# An antibody Fv against a Bacillales lipoyl-binding domain protein

The starting design was an antibody Fv that sat against a lipoyl-binding domain-containing protein from Bacillales, mainly through its heavy chain. Every structure and binding outcome described here was computed rather than measured.

Target sequence, possibly one domain of the protein: MFEELITSPYNGVVQQVLVKEHVRIYEWEPLFMIKNDNGELLPVKVGVSGEIQSLEVQEGDNVIPGMVLAYVKEELVVSACD

Starting design: VH: QVQLVQSGAEVKKPGSSVKVSCKASGYTFRPSFLHWVRQAPGQGLEWMGWILTGYGLTQYNEKFKGRVTITADKSTSTAYMELSSLRSEDTAVYYCAREGRMLGYWGQGTTVTVSS VL: DIQMTQSPSSLSASVGDRVTITCKASQNIYNELAWYQQKPGKAPKSLISSASSLQSGVPSRFSGSGSGTDFTLTISSLQPEDFATYFCQQYYSPSWTFGQGTKVEIK

Predicted structure:
Amino acid sequence: MFEELITSPYNGVVQQVLVKEHVRIYEWEPLFMIKNDNGELLPVKVGVSGEIQSLEVQEGDNVIPGMVLAYVKEELVVSACD
Amino acid sequence: QVQLVQSGAEVKKPGSSVKVSCKASGYTFRPSFLHWVRQAPGQGLEWMGWILTGYGLTQYNEKFKGRVTITADKSTSTAYMELSSLRSEDTAVYYCAREGRMLGYWGQGTTVTVSS
Amino acid sequence: DIQMTQSPSSLSASVGDRVTITCKASQNIYNELAWYQQKPGKAPKSLISSASSLQSGVPSRFSGSGSGTDFTLTISSLQPEDFATYFCQQYYSPSWTFGQGTKVEIK
Repeated sequence: MFEELITSPYNGVVQQVLVKEHVRIYEWEPLFMIKNDNGELLPVKVGVSGEIQSLEVQEGDNVIPGMVLAYVKEELVVSACD
Repeated sequence: QVQLVQSGAEVKKPGSSVKVSCKASGYTFRPSFLHWVRQAPGQGLEWMGWILTGYGLTQYNEKFKGRVTITADKSTSTAYMELSSLRSEDTAVYYCAREGRMLGYWGQGTTVTVSS
Repeated sequence: DIQMTQSPSSLSASVGDRVTITCKASQNIYNELAWYQQKPGKAPKSLISSASSLQSGVPSRFSGSGSGTDFTLTISSLQPEDFATYFCQQYYSPSWTFGQGTKVEIK
């Protein structure tokens, strides 16, 4: 059982959290929307599939690059998304 | 497979509005970006905006100065783009395009002609 | 906005020629660059994503390379069906931007 960290690649504010704890995620789906200082909305995506174990941020939180947003229990993808 | 089917061609007068629809089939219910892109005759592709399906978040190209509104109806898997205060330079083919894991599926395009 | 500058604007080539099209981003977009083919009256068709990943069903004569700001689409041996306009597109930002296009013409 492997846990992966989902971290922010951006400096900004969490505009929207698109996942909930214990929800299955698929690789490269948007998980968070971060609004940068220019007002641009940027998605956080990861290349793993699995289940969200915990959320470490909420909408309105300030984030910087490398800040942990969530923990994911990674699993092998047997069938492709979409 | 994913298919995006757009509404038919429209002829509009300057100052009016147009609302183009984009119905998705064969796609899953997961959130994804749906974009609207236009192409004037003989011109390149111009991004108009996106909607994050399922959440209603939008972002628009500032060049349209608030004339564009993008919405979606989850129950019918249909997105809409409304462009108001039409001008002759808005004559173009309007495309919807959806992000997937592999880059996007495009609708067939909707020709909008703005003339007096 | 991230500007995408594509060159050349047009080129003439013969069947069997090697064709190279370049695309330059105004800032680092890593590998988040796509190439499209568009024929008159048709929607753009995706050829390459992630700078170098060939889409399903696209002939192997198409290849992409580059990262950061400088990207290249290559057609190793041009075929009659390849006469079209080609666009690059960045998707590093969801505010998509496109190159102005390169028209590949016969001759």

Numbering is sequential along each chain. Binder residues and mutations carry HC (heavy chain) or LC (light chain); unprefixed residues belong to the target.

HC Phe33, Trp50, Leu52, Tyr55 and Leu57 covered a largely hydrophobic surface formed by target Gln16, Leu18, Pro30, Met33, Leu41 and Pro43. Around it, HC Arg30 formed a salt bridge with Glu29, HC Glu99 formed one with Lys45, and HC Arg101 reached the loop carrying Tyr26 and Glu27. The light chain's CDR-L3 met Glu40 and Pro43.

## 1. HC F33K

In the model, HC F33K rendered the binder far less sticky toward the target. The CDR-H1 phenylalanine had rested against target Pro30, Met33 and Pro43, and with lysine no reliable complex emerged. Those nonpolar neighbors probably could not compensate a charge stripped of its water.

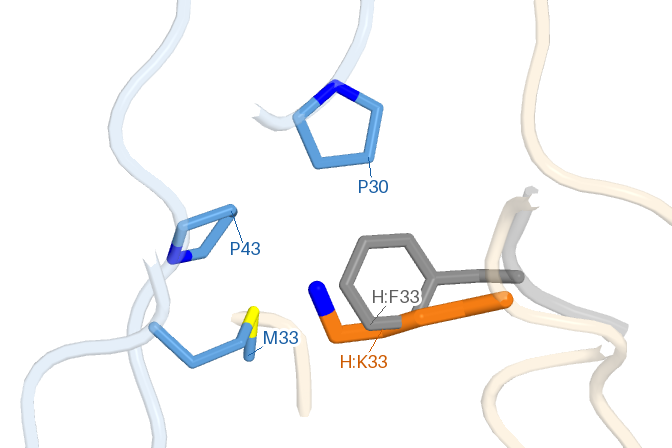
HC F33K laid onto the earlier design's pose near target Pro30, Met33 and Pro43, with the old side chain gray, the new one orange and target residues blue. Only one of the repeated predictions is pictured each time, with dashes for its possible hydrogen bonds; only those that persist from model to model count as bonds in the text.

## 2. HC R30Y

The binder with HC R30Y was predicted to roughly match the running best. In CDR-H1, the arginine had lain against target Tyr26 and paired with Glu29. Tyrosine instead hydrogen-bonded to the terminal Asp82, which also gained a salt bridge from HC Arg98. One set of polar contacts apparently replaced another, and the starting design stayed.

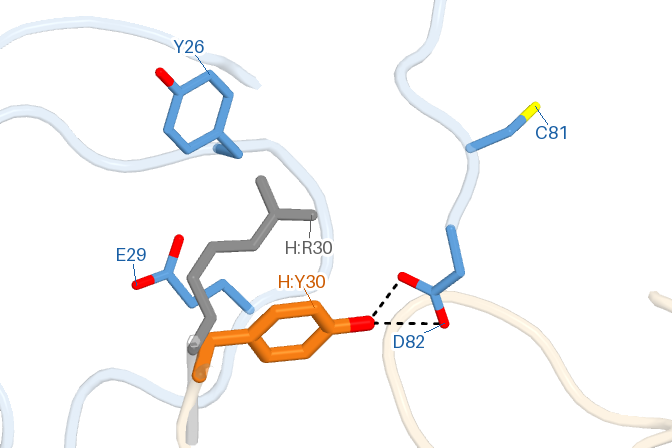
HC R30Y with target Tyr26, Glu29, Cys81 and Asp82.

## 3. HC W50A and HC R101W

According to the prediction, the HC W50A and R101W variant bound far worse than the running best. HC Trp50 in CDR-H2 had covered target Met33 and Leu41, while HC Arg101 in CDR-H3 had contacted Tyr26, Cys81 and the Glu27 backbone. The variant could not be placed with confidence. Losing the large CDR-H2 ring was a plausible cause, but the mutations were not separated.

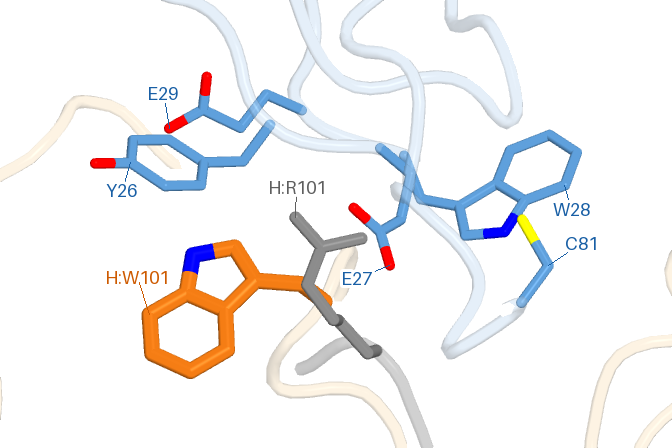
HC R101W with target Tyr26, Glu27, Trp28, Glu29 and Cys81.

## 4. HC Q59N

Our calculations indicated that HC Q59N was about neutral toward complex formation. The CDR-H2 glutamine had hydrogen-bonded to the backbone of target Leu41, which the shorter asparagine only grazed. HC Leu52 lost Met33 and HC Tyr55 lost Gln16, but HC Arg101 gained a salt bridge with Glu27 and LC Tyr92 met Leu42. These shifts seemingly canceled, and glutamine was retained.

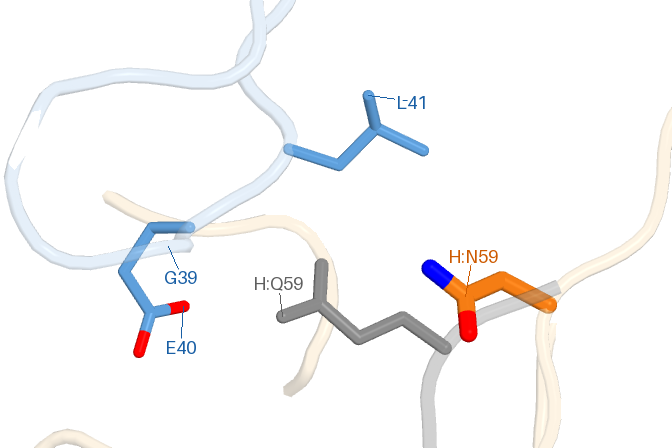
HC Q59N with target Gly39, Glu40 and Leu41.

## 5. HC L57G

The HC L57G variant was one to drop, with far weaker predicted binding. The CDR-H2 leucine had leaned on target Met33, and without it there was no dependable binding mode. Glycine removes hydrophobic surface and frees the backbone, and either could have unsettled the loop.

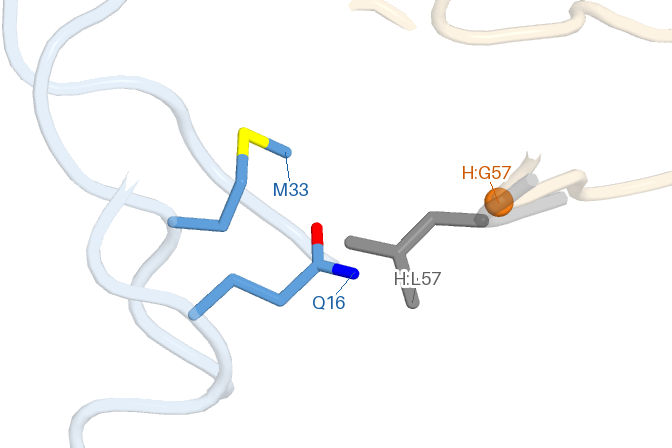
HC L57G with target Gln16 and Met33.

## 6. HC R30V and HC F33I

As modelled, HC R30V with F33I left the binder about as sticky as before. HC Val30 kept target Tyr26 but gave up the Glu29 salt bridge, while HC Arg101 moved against Glu29. HC Ile33 held Pro30 and Pro43 but lost Met33. Smaller nonpolar residues seemed tolerable, though opposing effects could have been hidden. Neither mutation was kept.

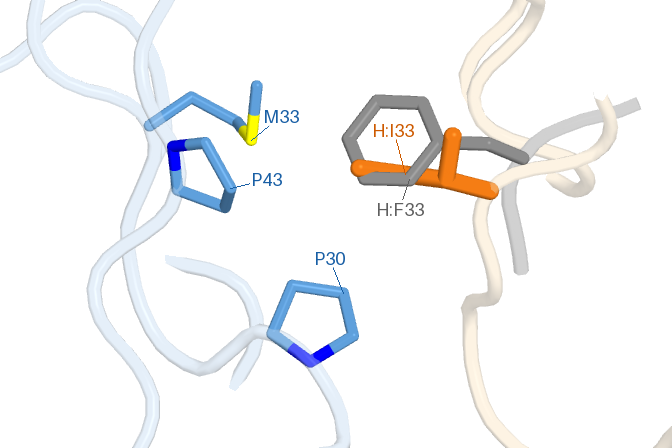
HC F33I with target Pro30, Met33 and Pro43.

## 7. HC F33L

The binder with HC F33L was predicted to outbind the running best, and replaced it. Where phenylalanine had pressed against target Pro30, Met33 and Pro43, leucine only brushed the last two, so the contacts did not explain the gain. Perhaps a smaller, still nonpolar side chain let the surrounding loops settle more comfortably.

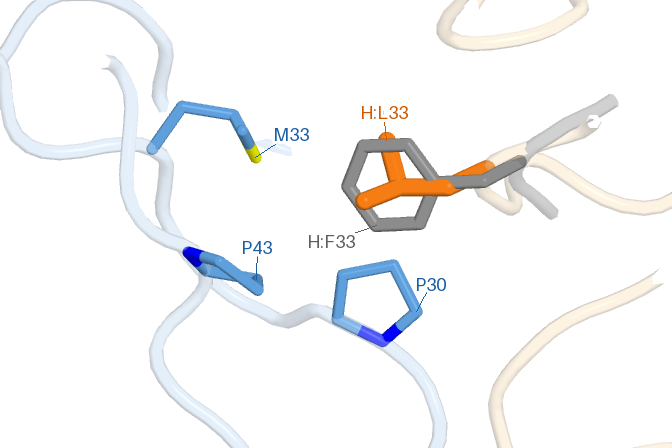
HC F33L with target Pro30, Met33 and Pro43.

## 8. HC Y55D

The prediction had the HC Y55D variant binding far worse than the running best. The CDR-H2 tyrosine had lain across target Gln16 and Leu18, and with aspartate the complex became uncertain. A short carboxylate beside a leucine, on an already acidic target, was probably costly, quite apart from the missing ring.

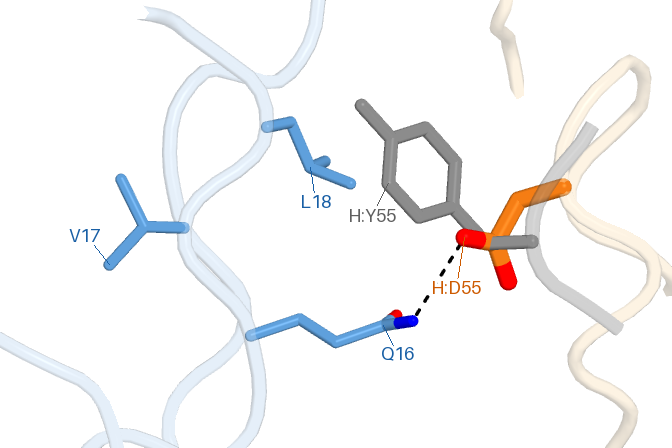
HC Y55D with target Gln16, Val17 and Leu18.

## 9. HC R101G

By our calculations, HC R101G neither favored nor disfavored complex formation appreciably. The arginine had been resting on target Tyr26, whereas glycine only skimmed Trp28. The long, charged side chain appeared to add little in this setting, but the running best stayed as it was.

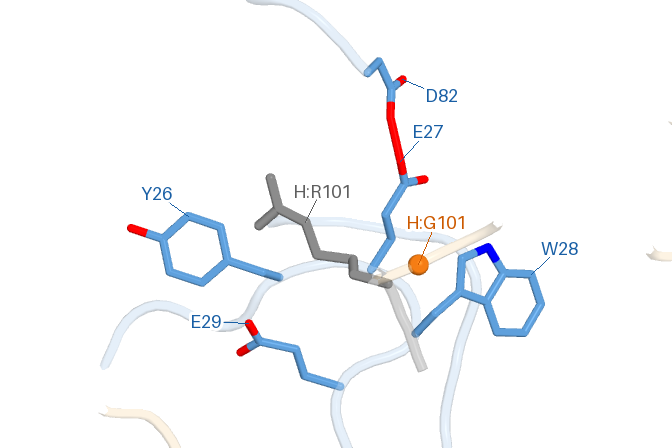
HC R101G with target Tyr26, Glu27, Trp28, Glu29 and Asp82.

## 10. HC G100Y and LC S53T

The HC G100Y and LC S53T variant was a keeper, predicted to bind better. In CDR-H3, glycine had hardly reached target Trp28, but tyrosine lay against it and hydrogen-bonded to Glu27. LC position 53, in CDR-L2, made no persistent contact as either residue.

The wider interface shifted too. HC Leu33 gained Pro43, HC Gln59 settled against Leu41 and HC Arg101 met Trp28, while HC Leu57 lost Gln15, LC Ser93 lost Glu40 and LC Pro94 lost Pro43. The tyrosine looked the likelier contributor, although this variant alone could not establish that. Both mutations went forward.

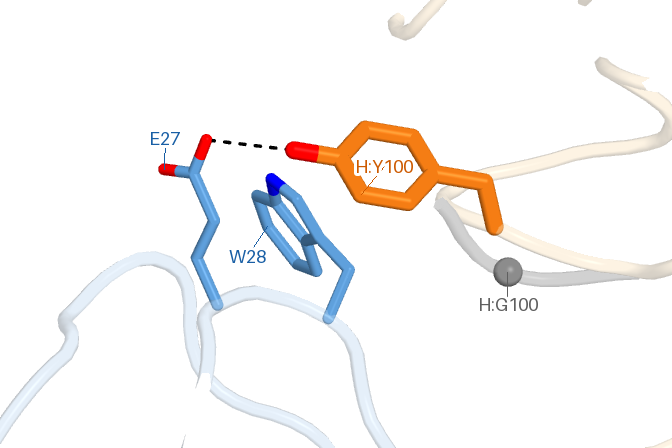
HC G100Y with target Glu27 and Trp28.

## 11. HC Y100G

In the model, HC Y100G made the binder less sticky toward the target. The Glu27 hydrogen bond and close Trp28 contact disappeared, as did the gains at HC Leu33, Gln59 and Arg101, though LC Pro94 recovered Pro43. Because LC Thr53 remained, this reversal isolated the benefit of a side chain at HC position 100. Tyrosine stayed.

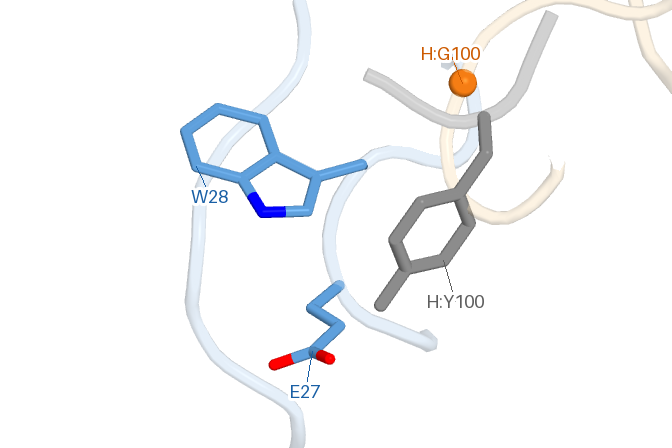
HC Y100G with target Glu27 and Trp28.

## 12. HC Y100M

The binder with HC Y100M outbound the running best in the prediction and took its place. Methionine gave up the tyrosine's Glu27 contacts but stayed against target Trp28, and its backbone hydrogen-bonded to Lys45. Covering the indole therefore seemed more important than bonding to the glutamate. A flexible thioether may have done so while allowing the main chain a better approach to the lysine.

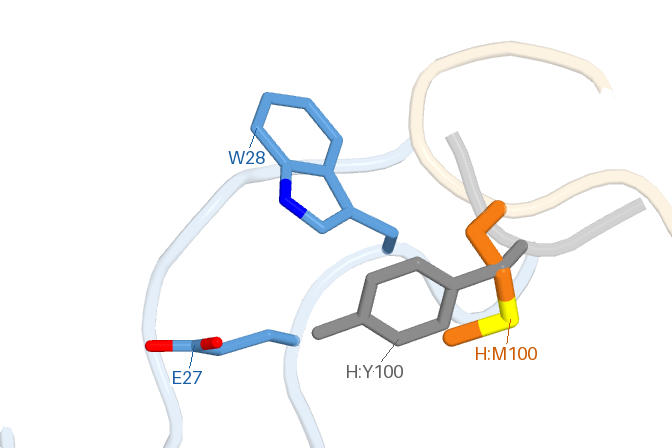
HC Y100M with target Glu27 and Trp28.

## 13. HC L52R

According to the prediction, the HC L52R variant bound far worse than the running best. The CDR-H2 leucine had nestled against target Leu18 and Met33, and arginine yielded no convincing arrangement. A bulky cation was presumably hard to accommodate between these greasy side chains, whatever the target's net charge.

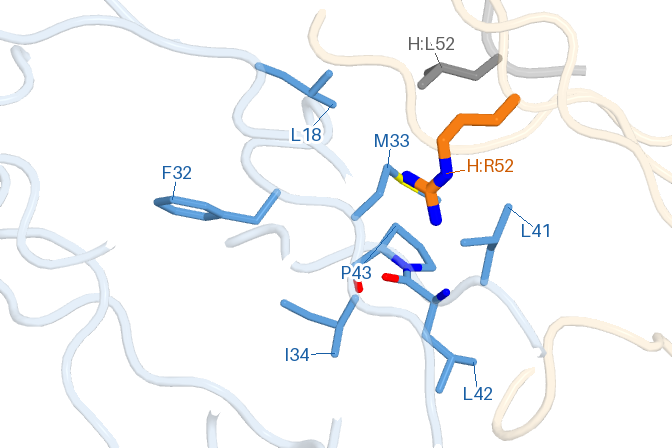
HC L52R laid onto the earlier design's pose near target Leu18, Phe32, Met33, Ile34, Leu41, Leu42 and Pro43.

## 14. HC P31A and HC R101T

Our calculations indicated that HC P31A with R101T disfavored complex formation, so neither was kept. In CDR-H1, proline and alanine both only grazed target Pro30. HC Arg101 had lain on Trp28 with its backbone bonded to Lys45, and threonine scarcely reached either. HC Leu33 gained Pro30, but HC Arg30 lost Tyr26 and its Glu29 salt bridge. Removing the proline may have loosened CDR-H1, though either mutation could have been responsible.

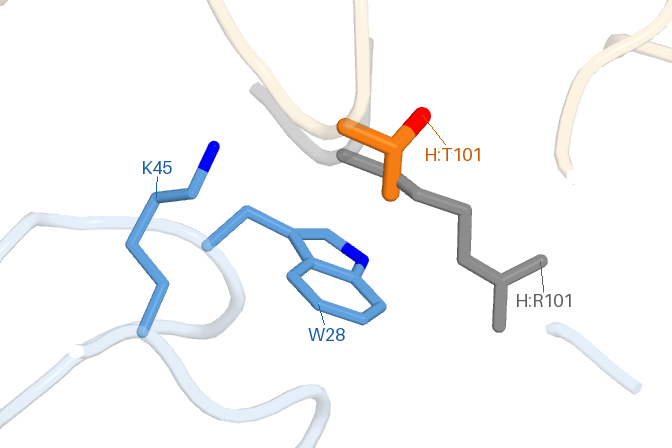
HC R101T with target Trp28 and Lys45.

## 15. HC W50Q and HC Q59A

The HC W50Q and Q59A variant was dropped, its predicted binding far weaker. HC Gln50 just brushed target Leu41, where tryptophan had covered both it and Met33. HC Ala59 lost the glutamine's contacts with Glu40 and Leu41, including the backbone hydrogen bond. Both variants lacking HC Trp50 had fared very poorly, which suggested that the ring mattered, but each carried a second mutation.

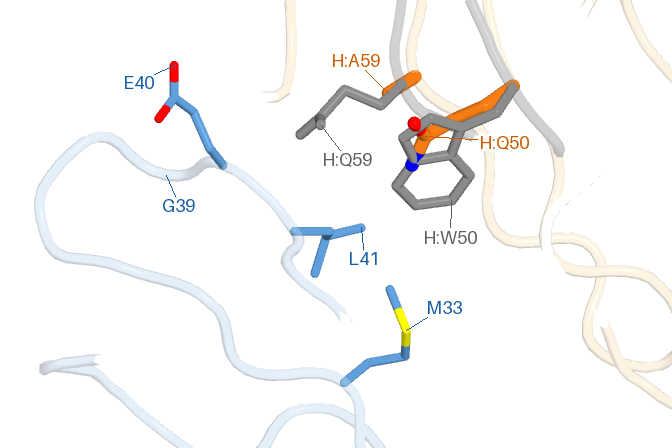
HC Q59A and HC W50Q with target Met33, Gly39, Glu40 and Leu41.

## 16. HC S32I and HC R101F

As modelled, HC S32I with R101F rendered the binder far less sticky. HC position 32, in CDR-H1, stayed at the fringe of target Pro30. HC Phe101 kept Trp28 but lost the backbone bond to Lys45, and HC Met100 lost both partners. CDR-L3 rearranged, gaining hydrogen bonds to Glu40, evidently without making up the loss. The ring may have displaced the methionine, although the isoleucine could also have been at fault.

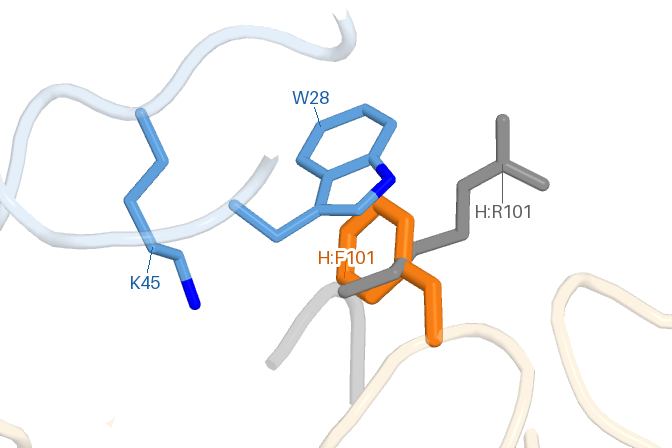
HC R101F with target Trp28 and Lys45.

## 17. HC Y55S and HC R101V

The binder with HC Y55S and R101V was expected to roughly match the running best. Serine traded the tyrosine's cover of target Gln16 and Leu18 for a hydrogen bond to Gln16. Valine preserved both the Trp28 contact and the backbone bond to Lys45, and HC Arg98 gained a salt bridge with Glu29. Neither original side chain seemed indispensable, which pointed to charge as the trouble with HC Y55D. The running best was unchanged.

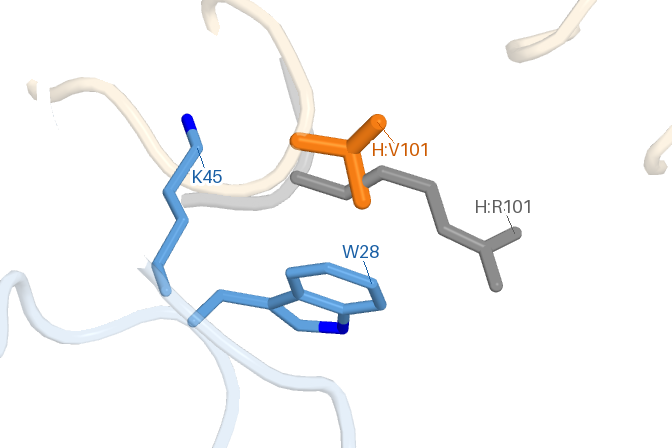
HC R101V with target Trp28 and Lys45.

## 18. HC R30K

The prediction had the HC R30K variant binding worse than the running best. Lysine kept the salt bridge with target Glu29 but lost the arginine's Tyr26 contact and its hydrogen bond to the Arg24 backbone. Charge alone thus seemed insufficient to replace the flat guanidinium. The uncharged substitutions tolerated earlier had been made in a different background and had come with other new contacts.

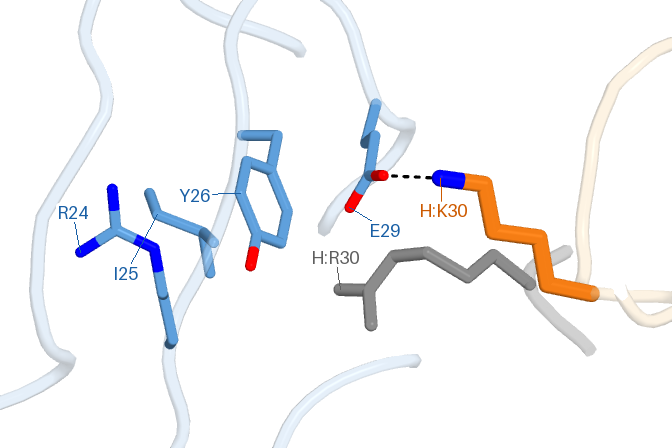
HC R30K with target Arg24, Ile25, Tyr26 and Glu29.

## The final design and what the target wants

The best design overall was variant 12, carrying HC F33L, HC G100M and LC S53T. Its interface was modelled with confidence, and it was predicted to bind far better than the start.

Final design: VH: QVQLVQSGAEVKKPGSSVKVSCKASGYTFRPSLLHWVRQAPGQGLEWMGWILTGYGLTQYNEKFKGRVTITADKSTSTAYMELSSLRSEDTAVYYCAREMRMLGYWGQGTTVTVSS VL: DIQMTQSPSSLSASVGDRVTITCKASQNIYNELAWYQQKPGKAPKSLISSASTLQSGVPSRFSGSGSGTDFTLTISSLQPEDFATYFCQQYYSPSWTFGQGTKVEIK

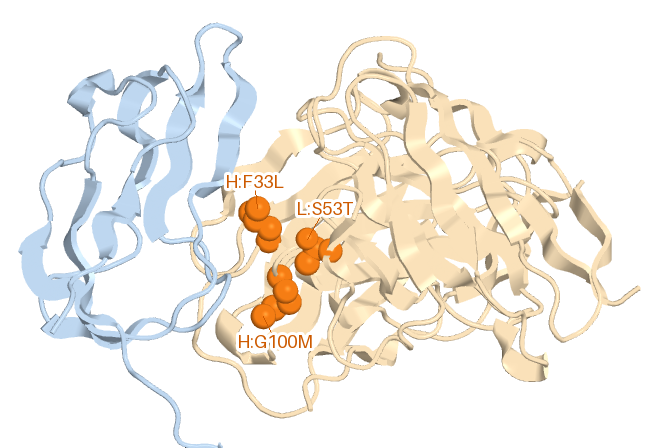
The whole final complex, with the target pale blue, the binder pale orange and side chains that differ from the start as orange spheres.

The predictions favored nonpolar cover for target Leu18, Met33, Leu41 and Pro43, supplied by leucines at HC positions 33, 52 and 57 and probably by HC Trp50. They also favored a side chain against Trp28 at HC position 100, with methionine ahead of tyrosine and both ahead of glycine.

At the polar margins, the preferred design used HC Arg30 to engage Arg24, Tyr26 and Glu29 together, and held Lys45 through HC Glu99 and the CDR-H3 backbone. HC positions 55, 59 and 101 allowed some smaller, uncharged residues, while LC Thr53 had no demonstrated role.

The calculations argued against lysine at HC position 33, arginine at 52, aspartate at 55 and glycine at 57, and more tentatively against replacing HC Trp50 or putting an aromatic ring at HC position 101. Overall, they favored keeping charges at the rim and covering the hydrophobic center with side chains that fit.